User: The target is translation initiation factor 1A from Candidatus Lokiarchaeota archaeon.

Target sequence: MPSRKSNKNSPHTTRRVRLPDRQDDEMFALVIEIYGGDRMLLKCEDGVTRIGIIRGKIRKRMWCRLGDIVLCIPWDWETKVKGKKEKALIVWRYTRTQVYWLENNGYLNEHLDLNNI

Starting nanobody, numbered sequentially: QVQLVESGGGSVQAGGSLRLSCAASGNTDSVELYGWFRQAPGKEREGVAALNTFADERYYADSVKGRFTVSLDNAKNTVYLQMNSLKPEDTALYYCAATLRIRGSRLNRDTIYDYWGQGTQVTVSA

Predicted structure:
């Protein structure tokens, strides 16, 4: 949503920062630990910690670091019961400038801040 | 466009083993997920196992864990389902399925798979 406020007819003022496609269950997540091998630990915006796996089509061009914000899709066989670590597919990584924009526009909640981990 | 052809079904006594094969052709380099499903007479089709093609991740229904193993031979573009310790309740028509893009969060749902084989029958007698 661009939208945030009102329609000002600003056809050229801001590059679009990708937002989660909620129809595909995309959500924001914070990288809280790097395991290597394209795997990392994510704190997702729904509060759940998941093992993130980089989508194979983009793995060679994605460099994730501790504290990065990514987009992920929860990736489960079925709805999980307690006691089993969930997984997620990482589909996008934000640059620092994009994260700043997301923060300033109120898109990132308390789960997405390393100080709250 | 992906075409899938299952083989290896048949009849076996309880406790026996079978290995199903699913030969994939077409745009197989783009497949992100393969799945195995089964449908017993009078029941809904259910997910049995799945394998993603880029992160050695395998998934199984609880009813088959420890008995079934899914694997992929990239050189042959063939997905296997090794079925051990077979039980009469495993009797079903088994389907191979694939998708080029994982969508949504529940991998055991048939609606996320775009391509399907015709199925191969597995019959397990007591």
């Amino acid at each position: 949503m661009p939208s945030r406020k009102s329609n000002k007819n600003s056809p050229h003022t801001t590059r679009r920062v990708r937002l989660p496609d909620r129809q595909d269950d995309e959500m924001f997540a914070l990288v809280i630990e790097i395991y290597g091998g394209d795997r990392m630990l994510l704190k997702c915006e729904d509060g759940v910690t998941r093992i993130g796996i980089i989508r194979g089509k983009i793995r060679k061009r994605m460099w994730c670091r501790l504290g990065d914000i990514v987009l992920c899709i929860p990736w489960d066989w079925e709805t999980k019961v307690k006691g089993k670590k969930e997984k997620a597919l990482i589909v996008w990584r934000y640059t620092r400038t994009q994260v700043y924009w997301l923060e300033n526009n109120g898109y990132l909640n308390e789960h997405l801040d390393l100080n709250n981990i | 466009q992906v075409q899938l052809v299952e083989s290896g079904g048949g009849s076996v006594q309880a406790g026996g083993s079978l290995r199903l094969s699913c030969a994939a052709s077409g745009n197989t380099d783009s497949v992100e997920l393969y799945g195995w499903f089964r449908q017993a007479p009078g029941k809904e089709r259910e997910g049995v196992a799945a394998l993603n093609t880029f992160a050695d991740e395998r998934y199984y229904a609880d009813s088959v864990k420890g008995r079934f193993t899914v694997s992929l031979d990239n050189a042959k573009n063939t997905v296997y389902l090794q079925m051990n310790s077979l039980k009469p309740e495993d009797t079903a028509l088994y389907y191979c399925a694939a998708t080029l893009r994982i969508r949504g969060s529940r991998l055991n749902r048939d609606t996320i798979y775009d391509y399907w084989g015709q199925g191969t029958q597995v019959t397990v007698s007591a």

Model: All structures and binding effects here are predicted, not measured.

User: What do D29S and T111S do to the nanobody?

Model: Together they are predicted to strengthen binding, and both carry forward. Neither CDR1 position 29 nor CDR3 position 111 touches the target steadily, before or after. The binder's I102 gains a backbone hydrogen bond to target R55, so the benefit may be indirect.

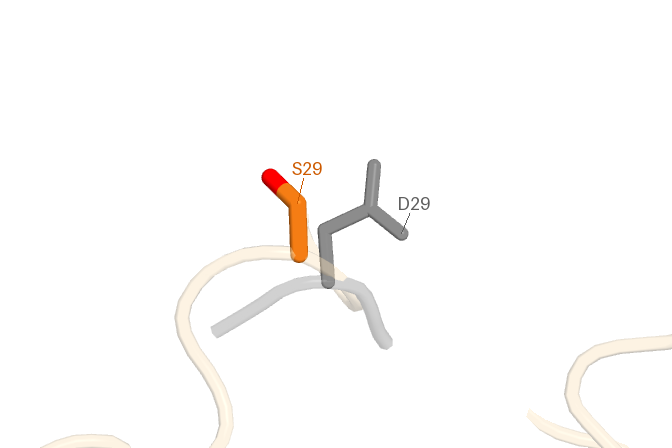
D29S, with the old side chain gray and the new one orange; target residues, blue in the close-ups, are too distant to appear here. In every panel, a dashed line is a polar contact in that particular model; only those that persist from model to model count as bonds in the text.

User: What about I102Y in CDR3?

Model: It comes out ahead in the prediction and is kept. Tyrosine retains isoleucine's packing on target W75 and L89 and its backbone bond to R55, while also reaching I73 and hydrogen-bonding to the P74 backbone. An aromatic ring probably covers this hydrophobic patch better.

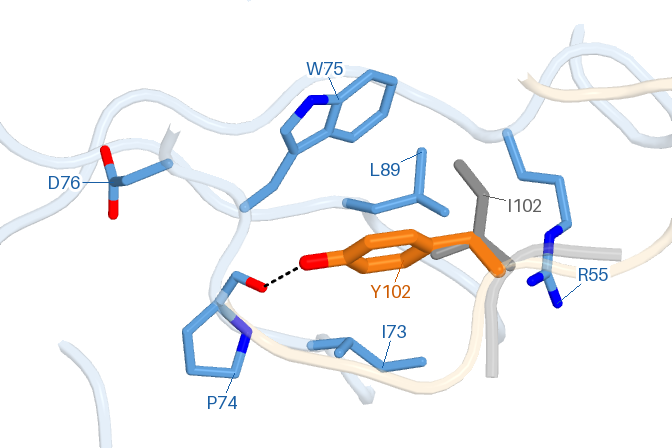
I102Y beside target R55, I73, P74, W75 and L89.

User: How do R101Q, S105R and N108R fare together?

Model: They are predicted to impair binding severely and are dropped. The model cannot place this candidate reliably. In the best design so far, CDR3's R101 lies against target R55, S105 hydrogen-bonds to target D25 and D76, and N108 pairs with the target's W77 backbone. Two arginines may crowd that close fit, but no substitution can be singled out.

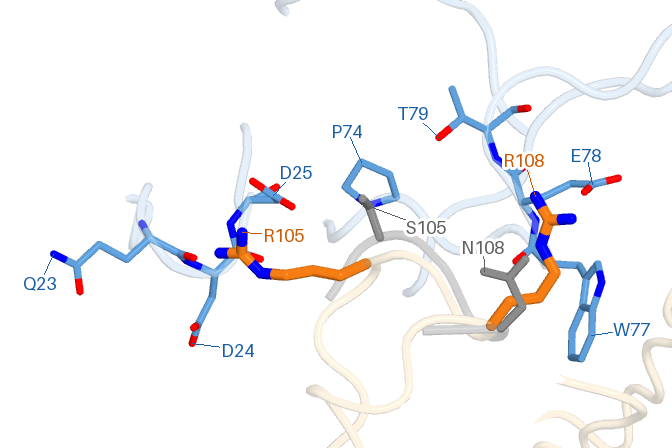
S105R and N108R, overlaid on the earlier pose, near target D25, P74, W77 and E78.

User: And S30T with F54V?

Model: This candidate falls far behind in the prediction. CDR2's F54 rests against target R55, G56, W75 and L89, whereas valine reaches only L89. Position 30 also loses its light touch on target K57. The missing ring is a plausible cause, though the two effects are not separated.

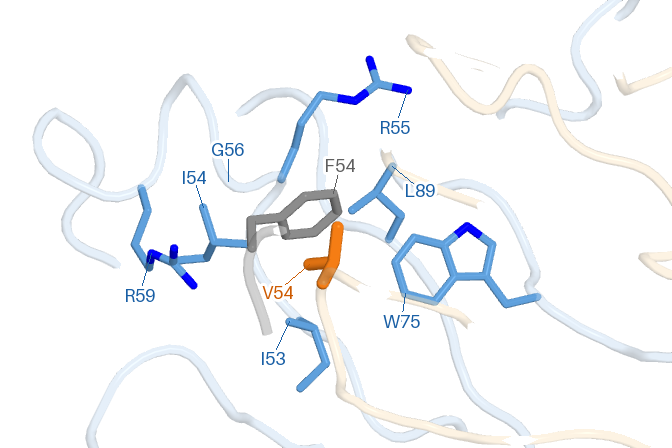
F54V near target R55, G56, W75 and L89.

User: What happens with F54D and Y102W?

Model: Predicted binding weakens sharply, and the binding pose becomes uncertain. Both original rings pack on target W75 and L89. Aspartate brings charge to that nonpolar surface and tryptophan adds bulk, so either could be responsible.

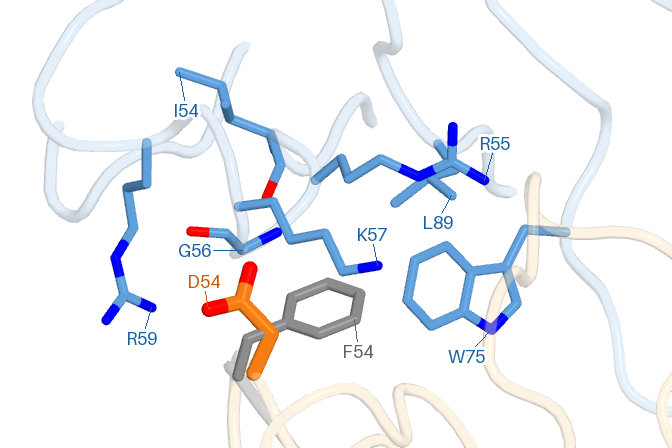
F54D, overlaid on the earlier pose, near target R55, G56, W75 and L89.

User: How about F54W with R106P?

Model: The pair is also predicted to impair binding greatly, with no dependable pose. Tryptophan may not fit where F54 lies. Proline removes the side chain that CDR3's R106 lays against target E78, and could distort a stretch of loop that pairs with the target's backbone.

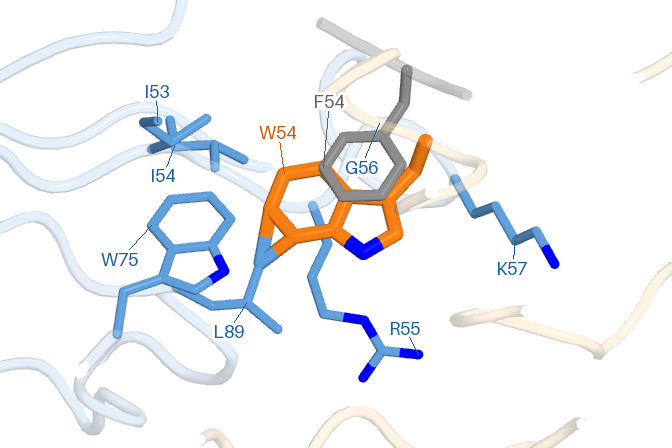
F54W near target R55, G56, W75 and L89.

User: What do S30G and G104I do?

Model: They come out far behind in the prediction, again without a trustworthy pose. The binder's S30 only grazes target K57, and its G104 just brushes target I73 and P74. Isoleucine may be too large for that spot in CDR3, although added flexibility in CDR1 could also matter.

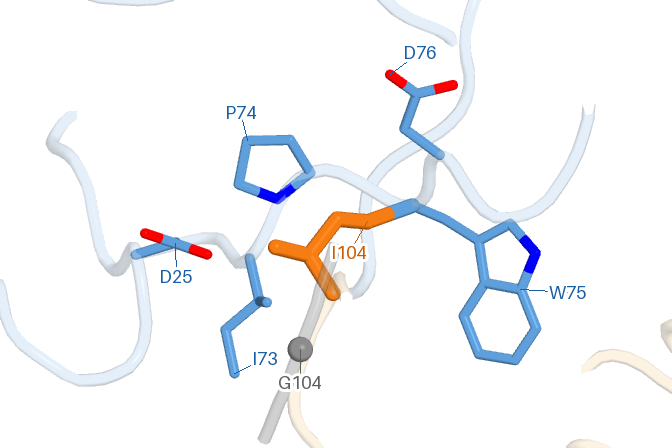
G104I near target I73, P74 and W75.

User: And Y102D alone?

Model: It is predicted to weaken binding drastically. No convincing pose emerges, so the tyrosine stays. Its ring covers target I73, W75 and L89, and a short, charged aspartate presumably cannot replace that hydrophobic packing.

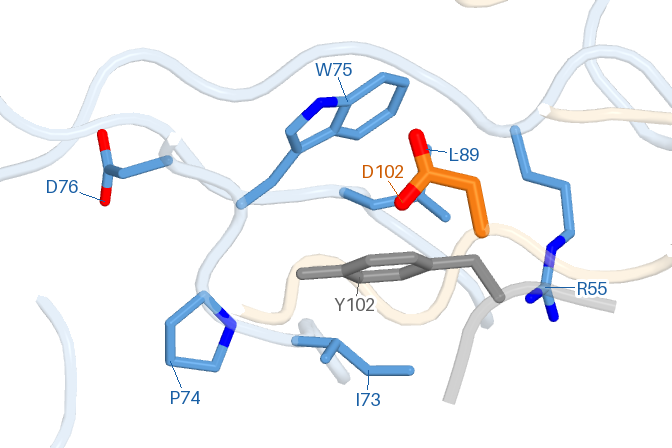
Y102D, overlaid on the earlier pose, near target I73, W75 and L89.

User: What about N52V, R101E and R106K?

Model: The combination is predicted to improve binding and becomes the best design so far. In CDR3, R101 sits near the like charges of target R18 and R55, whereas glutamate forms a salt bridge with R55. K106 keeps the contact with target E78 and adds a salt bridge to D76. CDR2's V52 packs on target W75 as asparagine does. Better charge matching probably helps, though the credit belongs to the set.

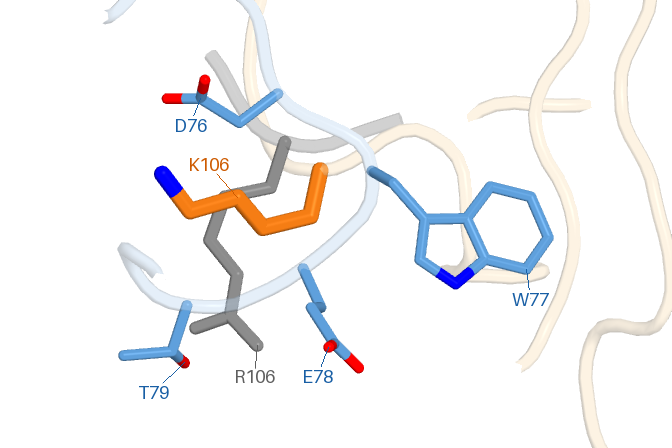
R106K beside target D76, W77, E78 and T79.

User: How do R103K and D110P fare?

Model: Predicted binding is about the same, so neither is adopted. In CDR3, lysine packs on target D24, which arginine only skims along with I73. Position 110 has no lasting target contact as either residue.

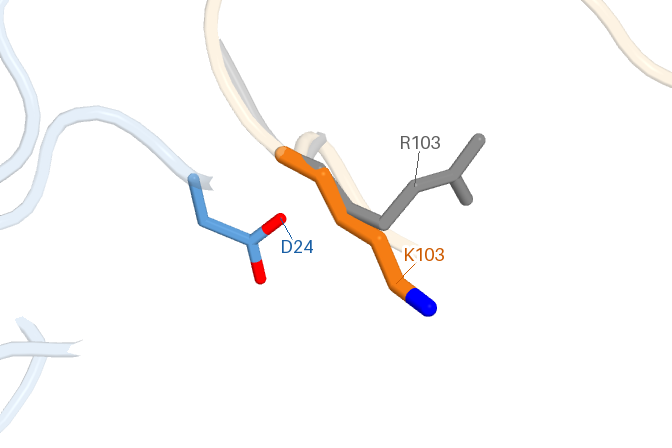
R103K beside target D24.

User: What does G104S do?

Model: It is predicted to weaken binding, so glycine stays. Serine keeps glycine's faint contacts with target D24, I73 and P74 and adds one with D25. Further along CDR3, however, L107 and N108 lose their backbone hydrogen bonds to target W77. Even a small side chain here seems to shift the loop.

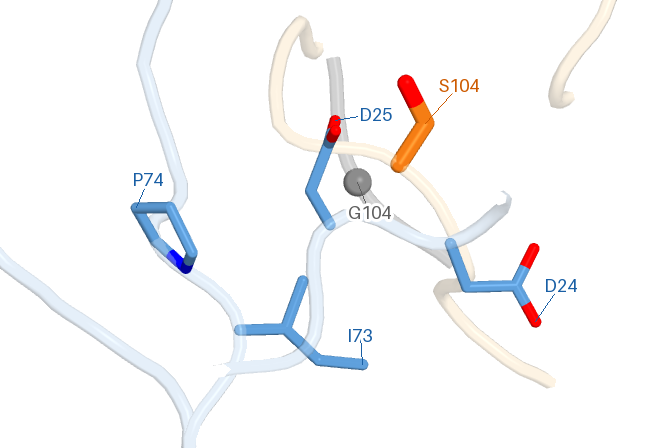
G104S near target D24, D25, I73 and P74.

User: And R103K alone?

Model: It comes out level in the prediction, and arginine remains. Both side chains only brush target D24 and I73, so these two positive residues appear interchangeable here.

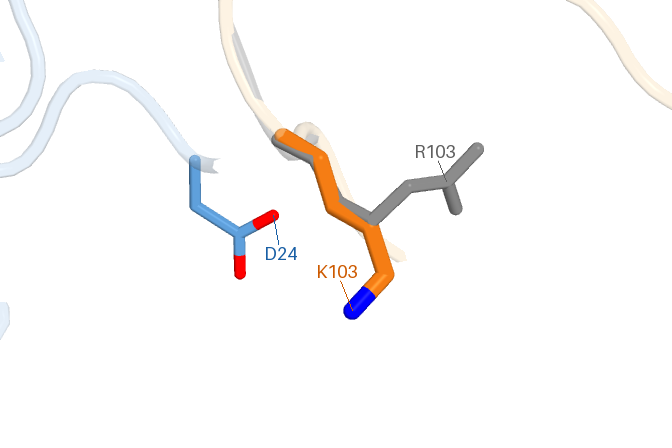
R103K near target D24.

User: What about Y102F?

Model: This candidate comes out ahead in the prediction and carries forward. Phenylalanine still packs on target W75 and L89 but gives up the I73 contact and the hydrogen bonds to R55 and P74. Meanwhile, the binder's S105 gains a backbone bond to target P74, and its Y59 and A61 pack on target W75 and W77, respectively. The ring evidently matters more than the hydroxyl, whose removal may let neighbors settle.

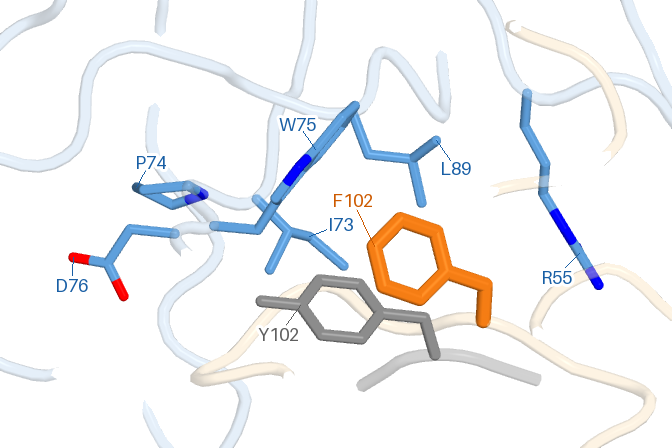
Y102F beside target R55, I73, P74, W75 and L89.

User: How do Y59F and K106N fare?

Model: They are predicted to impair binding and are not kept. CDR2's F59 still packs on target W75 and W77 but lacks tyrosine's hydrogen bond to W75. N106 retains lysine's contacts with target E78 and T79, adds a bond to the T79 backbone and avoids the like charge of K85. That looks harmless, making the lost hydroxyl a suspect, though it is not changed alone.

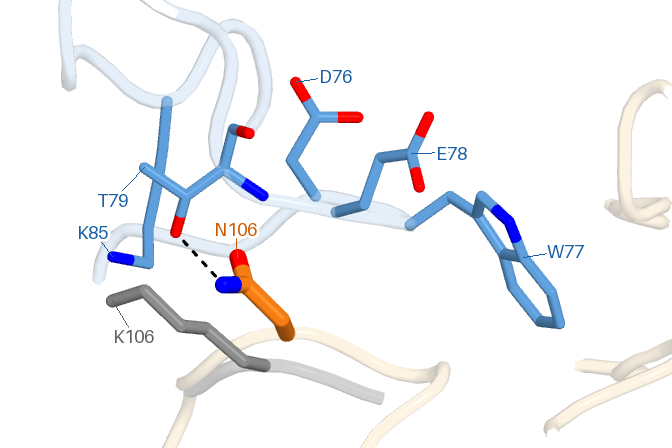
K106N near target E78, T79 and K85.

User: And F54E?

Model: It comes out behind in the prediction. In the best design so far, F54 packs on target I53, R55, G56 and L89, and its backbone bonds to R59. Glutamate trades these for a salt bridge with R59 while approaching the target's negative D38. The charge pair apparently cannot repay the lost packing.

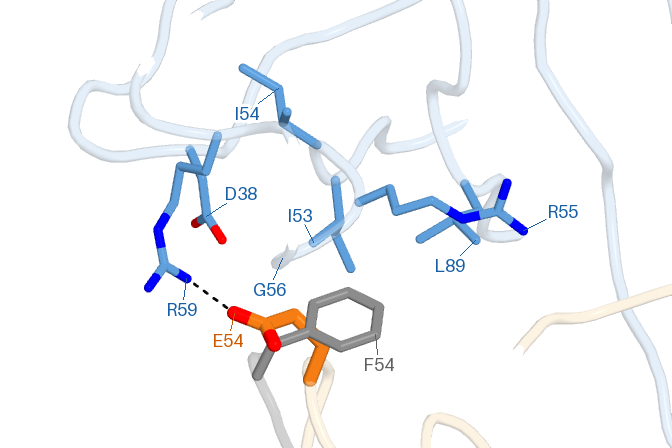
F54E near target D38, I53, R55, R59 and L89.

User: Which design is best overall, and what does this target want?

Model: The best carries D29S, N52V, R101E, I102F, R106K and T111S. It is predicted to bind far more strongly than the start, with a confidently modelled interface.

Final sequence: QVQLVESGGGSVQAGGSLRLSCAASGNTSSVELYGWFRQAPGKEREGVAALVTFADERYYADSVKGRFTVSLDNAKNTVYLQMNSLKPEDTALYYCAATLEFRGSKLNRDSIYDYWGQGTQVTVSA

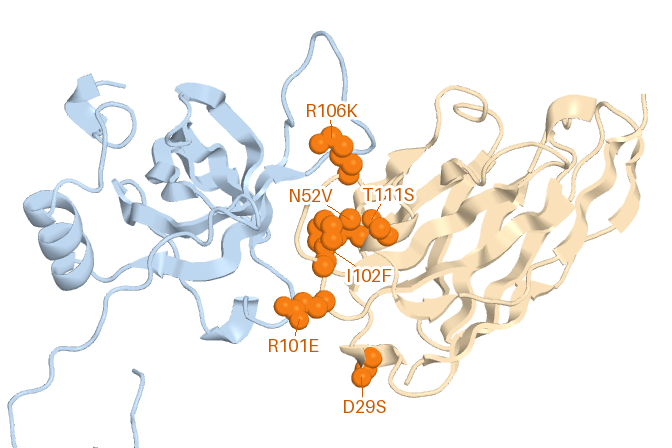
The final complex, with the target pale blue, the binder pale orange and side chains that differ from the start as orange spheres.

The predictions favor phenylalanine at binder positions 54 and 102, covering the target surface around I53, W75 and L89. They favor keeping Y59 against target W75 and W77, and the backbone of binder residues 105, 107 and 108 paired with the target's P74 to W77 stretch, with glycine at 104. Around this core, acidic binder residues suit the target's positive ones: E32 and probably E101 near R55, and E57 near R39 and K87. Binder position 103 accepts arginine or lysine beside target D24.

The predictions argue against acidic replacements for the two phenylalanines and against a side chain at 104. Other sizes at 54, arginines at 105 and 108, and proline at 106 also look risky, though they appear only alongside other substitutions.